This site on a YqcC-like domain-containing protein from Gammaproteobacteria posed a problem of mixed chemistry. A binder had to cover aromatic and methionine side chains on helices and a proline and phenylalanine on a loop, while accommodating the charged and polar groups among them.

Target sequence: MLSNQTQQLLDVLAEQLQAVQLWSSVEPSHEALSSQAPFACDSMPFEMWLQFIFIPKMKQLIEKRLPLPTSMAITPMAEQVWSDMPRYQNVIRVIQQLDDLLNVPR

Starting nanobody (VHH): EVKLVESGGGLVQPGGSLRLSCAASGRTLGIFIMGWYRQTPGKQRDLVAGIYVFGFAEYGDSVKGRFTISRDNTKNTVYLQMNSLKPEDTAVYYCAAAAFRRGGPGSESYWGQGTQVTVSS

The predicted pose of the binder on its target:
């Protein structure tokens, strides 16, 4: 239920990133991916962080049947990065749908 | 601009516990990825724990199972609960925050001034 809806939105997020040419065919460096810090944001743009950190981590939780986040606030980051760029508004909308879905009280 | 202030450090015996707090002022923490780092003299800062804006926590190998990071957005504060402390945990502990820059590579990041934790019998 929640995990199926979340998986579906993660797939839509990937499709929207591809649609606006933000989906990379080149992985981040091993140093960026092996960072022990949540500050991998220092080593890659937000869209690469979504592609290579956020989406895989969320899919891993679904695959392993682990609890999904209950306090998710990625929309403000997306708005800070893209808010006045009409090209990316559909990406922000999908991110908002993810935040809304996962912030439903449980 | 964000100002981070750590508190809660001190002297504790091995096996003891401490709870560090990192209070932020200037901007809300809701857009920041937060972390705790520690540094011993003559060494670089090491990651202790980090927490993403979506609530996932990651820990350095030497502290897994003993330390817990959490955030309370209503108090604009991040915590590090440290249990089963060992002498090798002795260090200055720094709070750090980072967010993505608009439209480009890089990030904005902020560091606190640090709080001393000493584990000694």
């Amino acid at each position: 239920m929640l995990s199926n809806q979340t998986q579906q939105l993660l797939d839509v997020l990937a499709e929207q990133l591809q649609a606006v040419q933000l989906w990379s065919s080149v992985e981040p460096s091993h140093e960026a991916l092996s960072s022990q810090a949540p500050f991998a944001c220092d080593s890659m743009p937000f869209e690469m962080w979504l592609q290579f950190i956020f989406i895989p981590k969320m899919k891993q939780l679904i695959e392993k049947r682990l609890p999904l986040p209950t306090s998710m606030a990625i929309t403000p980051m997306a708005e800070q990065v893209w808010s006045d760029m009409p090209r990316y508004q559909n990406v922000i909308r999908v991110i908002q749908q993810l935040d809304d879905l996962l912030n439903v009280p449980r | 601009e964000v100002k981070l202030v750590e508190s809660g450090g001190g002297l504790v015996q091995p096996g003891g516990s401490l709870r560090l707090s990192c209070a932020a002022s200037g901007r809300t923490l809701g857009i920041f990825i937060m972390g705790w780092y520690r540094q011993t003299p003559g060494k670089q800062r090491d990651l202790v724990a980090g927490i993403y804006v979506f609530g996932f926590a990651e820990y350095g190998d030497s502290v897994k199972g003993r330390f817990t990071i959490s955030r309370d957005n209503t108090k604009n504060t991040v915590y590090l609960q440290m249990n089963s402390l060992k002498p090798e945990d002795t260090a200055v502990y720094y709070c750090a925050a980072a967010a993505f820059r608009r439209g480009g590579p890089g990030s904005e990041s902020y560091w606190g001034q640090g709080t001393q934790v000493t584990v000694s019998s």

All structures here were modelled, so every effect on binding is a prediction rather than a measurement. Numbering is sequential along each chain and follows no antibody scheme.

Initially, the binder's CDR2 lay against target Trp49 and Lys57, framework residues met target Pro38 and Phe39, and CDR1 and CDR3 reached target Met77 and Gln80. Each variant was made from the best design so far, called the parent.

## Variant 1: F56R/A97I/F100Y

The predicted effect of F56R/A97I/F100Y on binding, judged against the parent, was about neutral. In CDR2, Arg56 gave up phenylalanine's contacts with target Met58, Leu61 and Pro69 and put a like charge beside Lys57. In CDR3, Tyr100 lost target Cys41, Trp49 and Gln80 but reached Val81 and hydrogen-bonded to the Met44 backbone. Binder position 97 stayed peripheral. The pose shifted, perhaps balancing gains and losses, and the parent was kept.

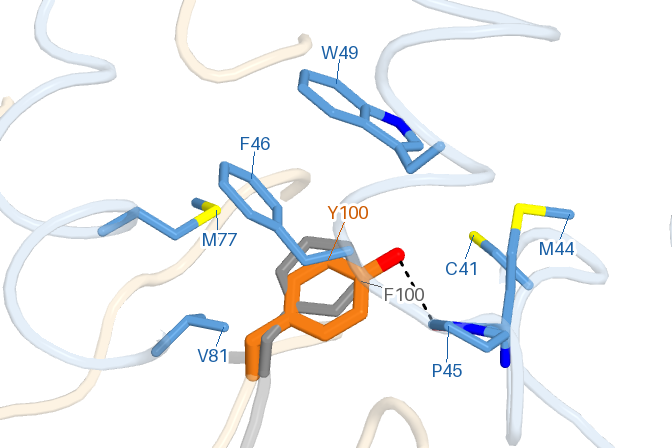
F100Y near target Met44, Phe46, Trp49 and Met77, with the old side chain gray, the new one orange and target residues blue. These views use one predicted model apiece and draw its polar contacts as dashes; the text goes by what most predictions agree on, which may be fewer bonds.

## Variant 2: S107Y

The S107Y variant and the parent were predicted to bind about equally. At this CDR3 position, tyrosine kept serine's packing against target Cys41 and Asp42 but lost the hydrogen bond to Asp42. That bond was apparently dispensable or offset by new contacts elsewhere. The mutation was dropped.

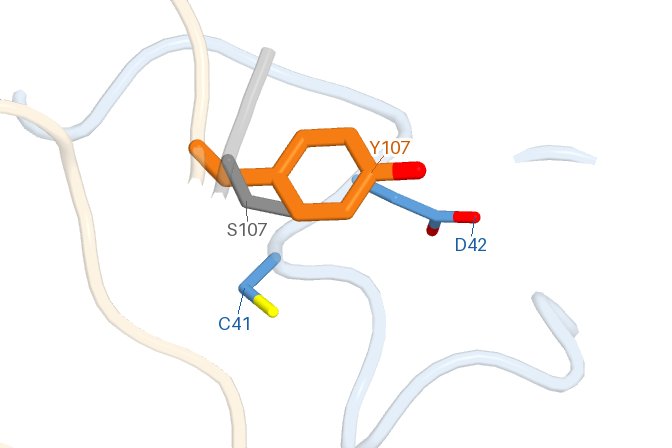
S107Y beside target Cys41 and Asp42.

## Variant 3: R102Y

R102Y against the parent gave the variant a large advantage in predicted binding. In CDR3, Arg102 had touched target Val81 and formed a salt bridge with Asp84, whereas tyrosine lay against Gln80. The pose shifted, bringing binder Leu29 onto target Gln80 and binder Phe32 onto target Cys41 and Trp49, although binder Arg27 lost its hydrogen bond. Exposed salt bridges often contribute little because water competes for both charges, so the new packing may have been worth more. This variant became the parent.

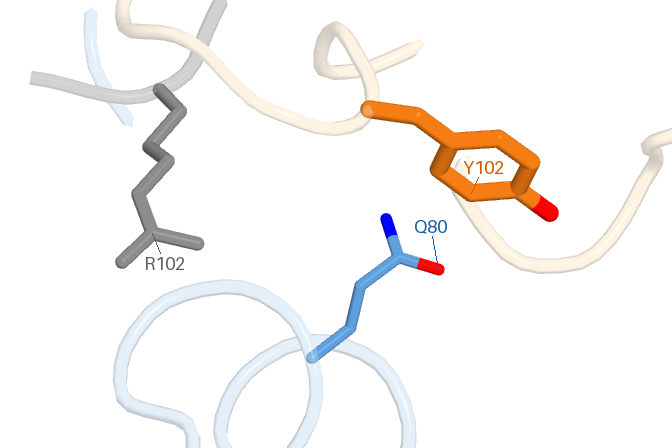
R102Y beside target Gln80, with the old binder laid onto the new pose.

## Variant 4: Y102A

Given Y102A, the variant was expected to fall far short of the parent in binding. Alanine still touched target Gln80, but the pose moved and the recently gained contacts of binder Leu29 and Phe32 disappeared. This suggested that the broad ring supported an arrangement extending into CDR1. Tyrosine stayed.

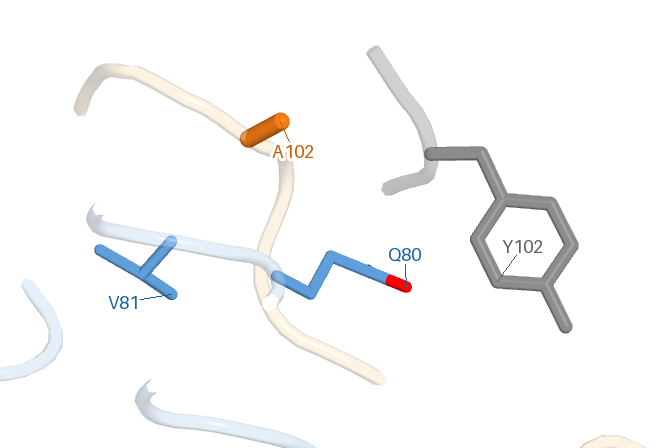
Y102A near target Gln80 and Val81, with the old binder laid onto the new pose.

## Variant 5: Y110L

With Y110L, computed binding remained essentially unchanged from the parent. Both side chains only grazed target Pro38, so this CDR3 position seemed to contribute little. The mutation was not retained.

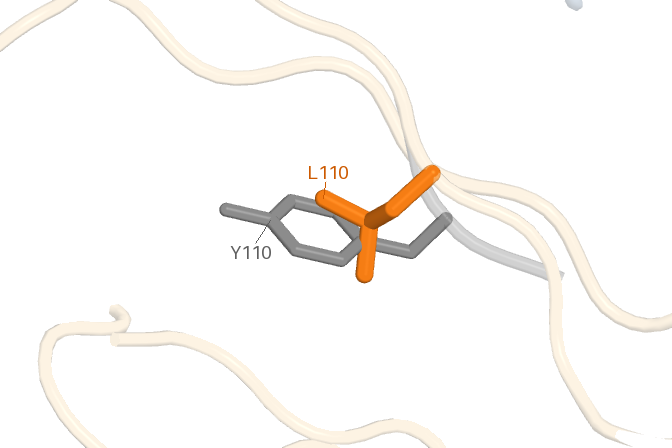
Y110L, with no target residue near enough to draw.

## Variant 6: G35I

The modelled effect of G35I was a large reduction in binding relative to the parent. Binder Gly35 had scarcely met target Phe39, while isoleucine pressed against Pro38. The pose changed, and binder Leu29 and Phe32 lost their packing. A branched side chain where there had been none probably displaced the binder. Glycine was kept.

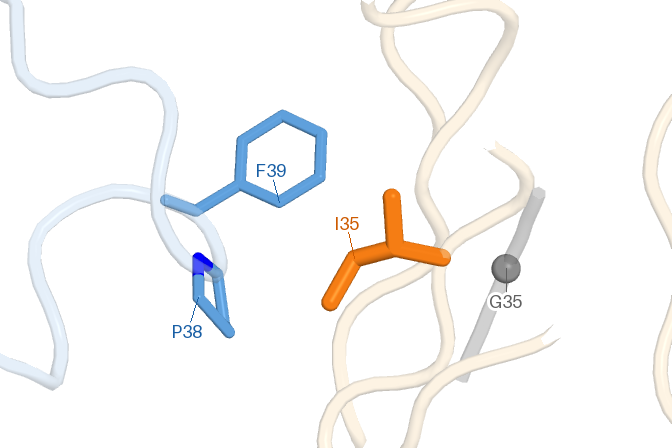
G35I near target Pro38 and Phe39, with the old binder laid onto the new pose.

## Variant 7: V53W/E58Y/A97F

The V53W/E58Y/A97F variant was predicted to bind far more weakly than the parent. Binder Trp53 kept valine's contact with target Trp49 but exchanged Met77 for Ile74. Binder Tyr58 lost glutamate's salt bridge to target Lys57, and binder Phe97 made little contact. Either the missing charge or the added bulk could have been responsible, and all three mutations were discarded.

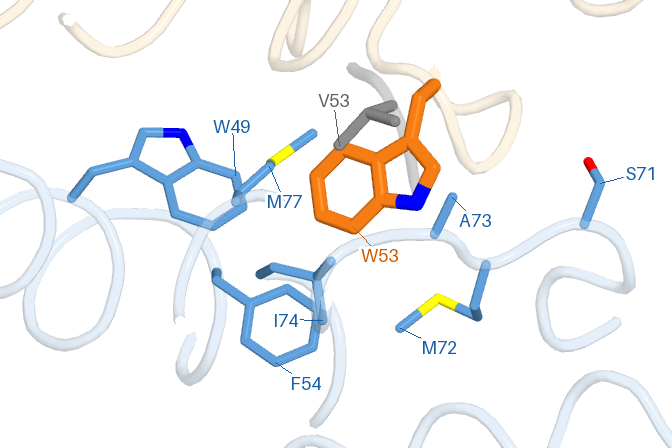
V53W among target Trp49, Met72, Ile74 and Met77.

## Variant 8: I33M/V53H/A97I

For I33M/V53H/A97I, the predicted binding advantage went to the parent. Binder His53 kept target Met77 and gained a hydrogen bond to the Ala73 backbone, but left Trp49. Binder Met33 covered target Phe39 as isoleucine had, and binder position 97 remained marginal. A polar ring may have suited this hydrophobic patch less than valine, though its effect was not isolated. The parent stood.

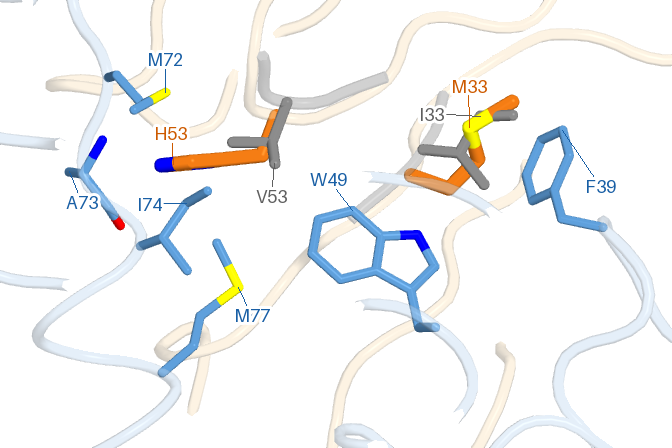
V53H and I33M with target Phe39, Trp49, Ala73 and Met77.

## Variant 9: M34G

With M34G, modelled binding deteriorated relative to the parent. This CDR1 position hardly touched target Phe39 before or after, so contacts did not explain the result. The methionine usually points into a nanobody's core, and removing it may have loosened the loop. It was retained.

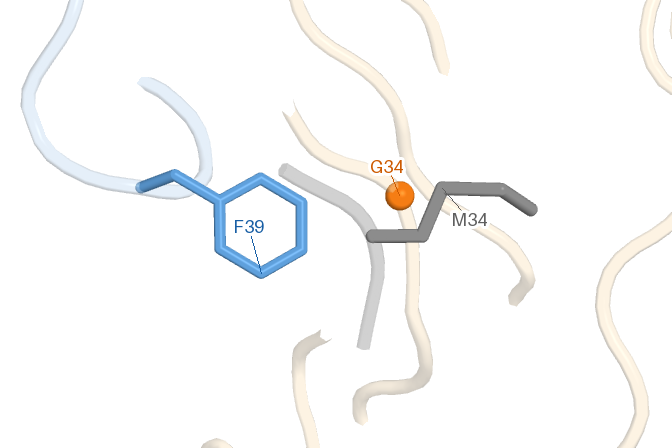
M34G near target Phe39.

## Variant 10: L29S/G30L/I33R

Given L29S/G30L/I33R, the variant was expected to surpass the parent in binding. In CDR1, Ser29 replaced leucine's packing on target Gln80 with a hydrogen bond, while binder Leu30 supplied packing on that glutamine. Binder Arg33, like isoleucine, rested on target Phe39. Elsewhere, binder Phe100 reached target Val81, and binder Tyr102 gained packing and a hydrogen bond with target Ser83. Giving the glutamine both a polar partner and nonpolar cover plausibly helped, but no single mutation could be credited. All three passed into the new parent.

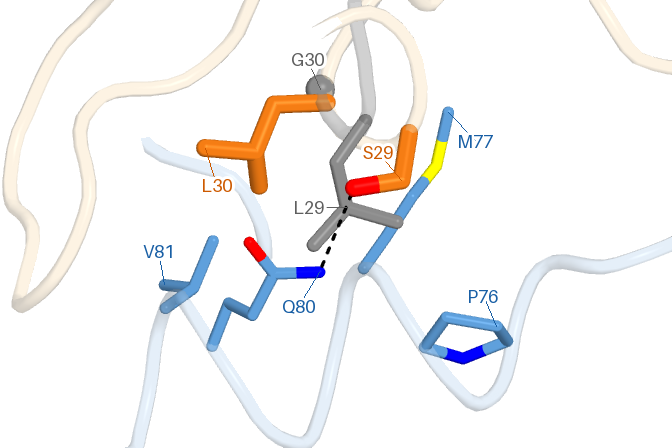
L29S and G30L with target Pro76, Met77, Gln80 and Val81.

## Variant 11: G35A

Judged against the parent, the predicted effect of G35A was reduced binding. Glycine had brushed target Phe39, whereas alanine made no lasting contact. Binder Tyr37 lost its hydrogen bond to the target Phe39 backbone, and binder Leu47 and Ala96 lost packing on the same loop. Even a methyl group seemed to disturb this fit, so glycine stayed.

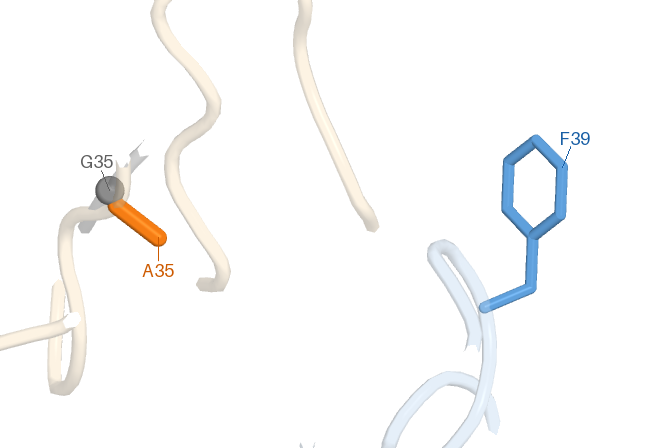
G35A near target Phe39.

## Variant 12: Y102H

The Y102H variant was computed to bind more weakly than the parent. Histidine preserved the contact with target Gln80 but lost both the packing and the hydrogen bond at Ser83. The shorter side chain probably could not span both target residues, and it was not adopted.

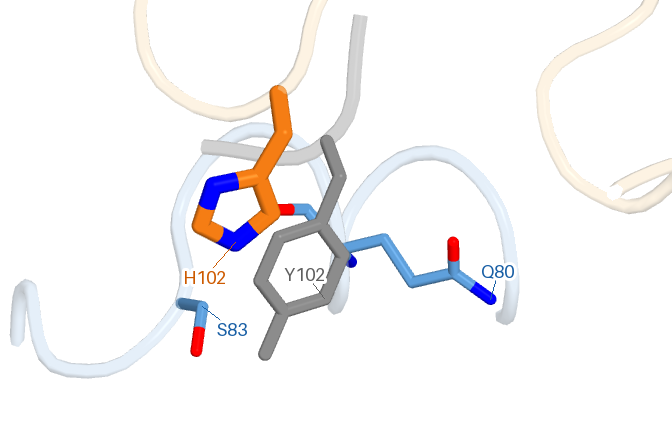
Y102H with target Gln80 and Ser83.

## Variant 13: R101H

R101H against the parent was roughly a tie in predicted binding. Arginine and histidine each only skimmed target Val81, suggesting that the interface depended little on this CDR3 charge. The parent was kept.

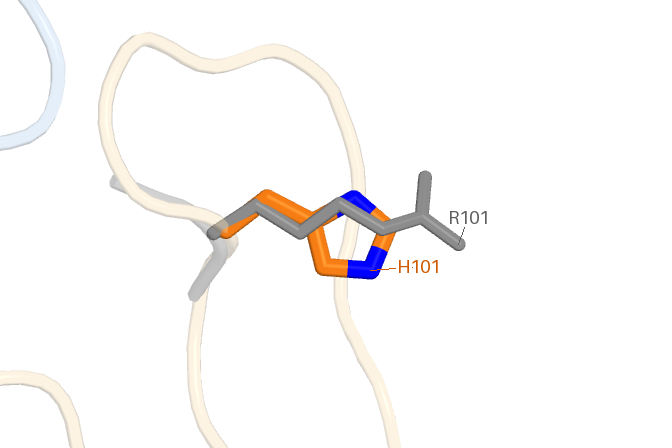
R101H, with no target residue close enough to appear.

## Variant 14: F54I

Given F54I, the variant was expected to fall short of the parent in binding. Binder Phe54 had contacted the target's Trp49, Phe54, Lys57, Met58 and Met72. Isoleucine no longer reached target Lys57 or Met58. Although still hydrophobic, it presumably filled this pocket less completely than the ring, which was retained.

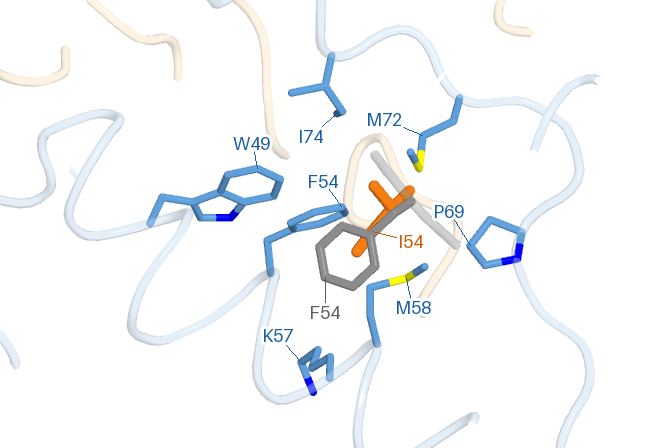
Binder mutation F54I among target Trp49, Phe54, Lys57, Met58 and Met72.

## Variant 15: A96V

With A96V, predicted binding declined relative to the parent. Valine lay against target Pro38 and Phe39 as alanine had. Elsewhere, however, binder Val53 lost target Met77, binder Phe100 lost target Val81, and binder Tyr102 lost its hydrogen bond to target Ser83. Extra bulk at the loop may have strained the fit across the interface. Alanine stayed.

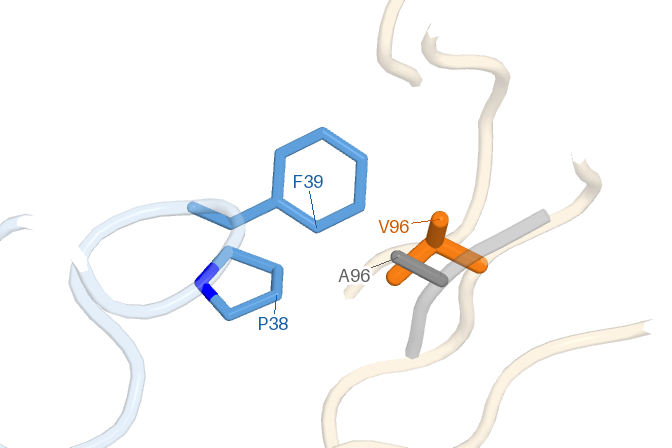
A96V against target Pro38 and Phe39.

## Variant 16: L30S/G35Y/Y52Q

The computed effect of L30S/G35Y/Y52Q was a large reduction in binding compared with the parent. The variant could not be placed reliably, so its contacts were unknown. In the parent, Leu30 had covered target Gln80, Gly35 had bordered target Phe39, and Tyr52 had rested on target Trp49, Ile53 and Lys57. Crowding at binder position 35 would fit the earlier variants, but the other mutations could also have mattered. None was kept.

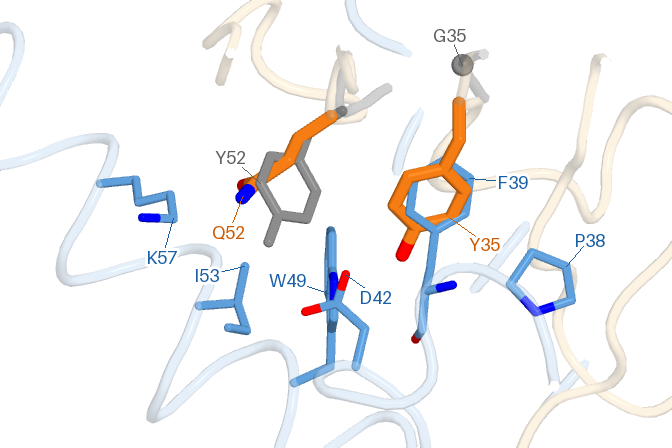
Y52Q and G35Y near target Pro38, Phe39, Trp49, Ile53 and Lys57, with the variant laid onto the parent's pose.

## Variant 17: S29F/R33I/S109I

The S29F/R33I/S109I variant was predicted to bind much more weakly than the parent. Binder Phe29 lost serine's hydrogen bond to target Gln80 and found no stable partner. Binder Ile33 extended from target Phe39 to Pro38, Cys41 and Met77, while binder position 109 moved from target Pro38 to Asp42. As the pose shifted, binder Leu30 left target Gln80 and binder Phe32 left target Trp49. The added contacts apparently did not repay these losses, and the mutations were discarded together.

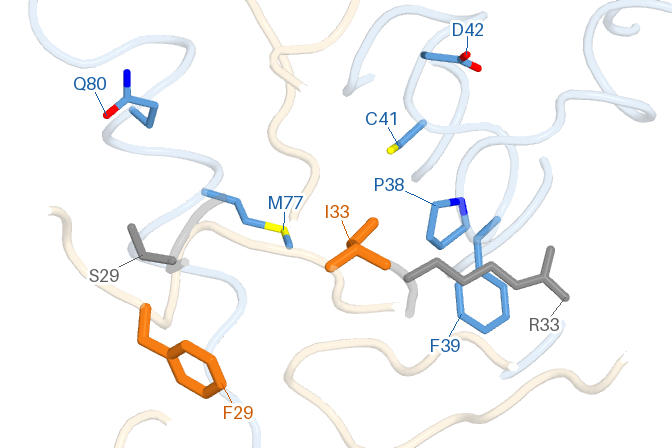
R33I and S29F with target Pro38, Phe39, Cys41, Met77 and Gln80.

## What the predictions favored

The best design overall was variant 10, carrying L29S/G30L/I33R/R102Y. Its interface was modelled with confidence, and it was predicted to bind far better than the starting nanobody.

Final sequence: EVKLVESGGGLVQPGGSLRLSCAASGRTSLIFRMGWYRQTPGKQRDLVAGIYVFGFAEYGDSVKGRFTISRDNTKNTVYLQMNSLKPEDTAVYYCAAAAFRYGGPGSESYWGQGTQVTVSS

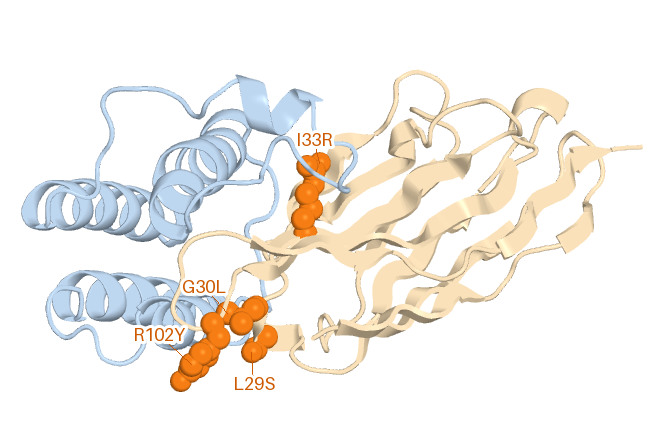
The whole final complex, with the target pale blue, the binder pale orange and side chains that differ from the start as orange spheres.

Around target Gln80 and Ser83, the predictions favored tyrosine at binder position 102 over arginine, alanine or histidine, probably because it offered both a broad ring and a far-reaching hydroxyl. Binder Ser29 and Leu30 added a hydrogen bond and nonpolar cover at that glutamine, although their benefit was seen only together with binder Arg33.

On the hydrophobic surface around target Trp49, the favored design placed binder Phe32, Tyr52, Phe54 and Phe100 alongside the compact Val53, with binder Glu58 countering target Lys57. Here the most direct evidence was for an aromatic ring over isoleucine at binder position 54.

At target Pro38 and Phe39, the predictions favored small residues, binder Gly35 and Ala96, which seemed to let the loop settle against framework Tyr37 and Leu47. They argued against enlarging either small residue or stripping the side chain from binder Met34, and showed no clear gain from the mutations tried at binder positions 101, 107 and 110.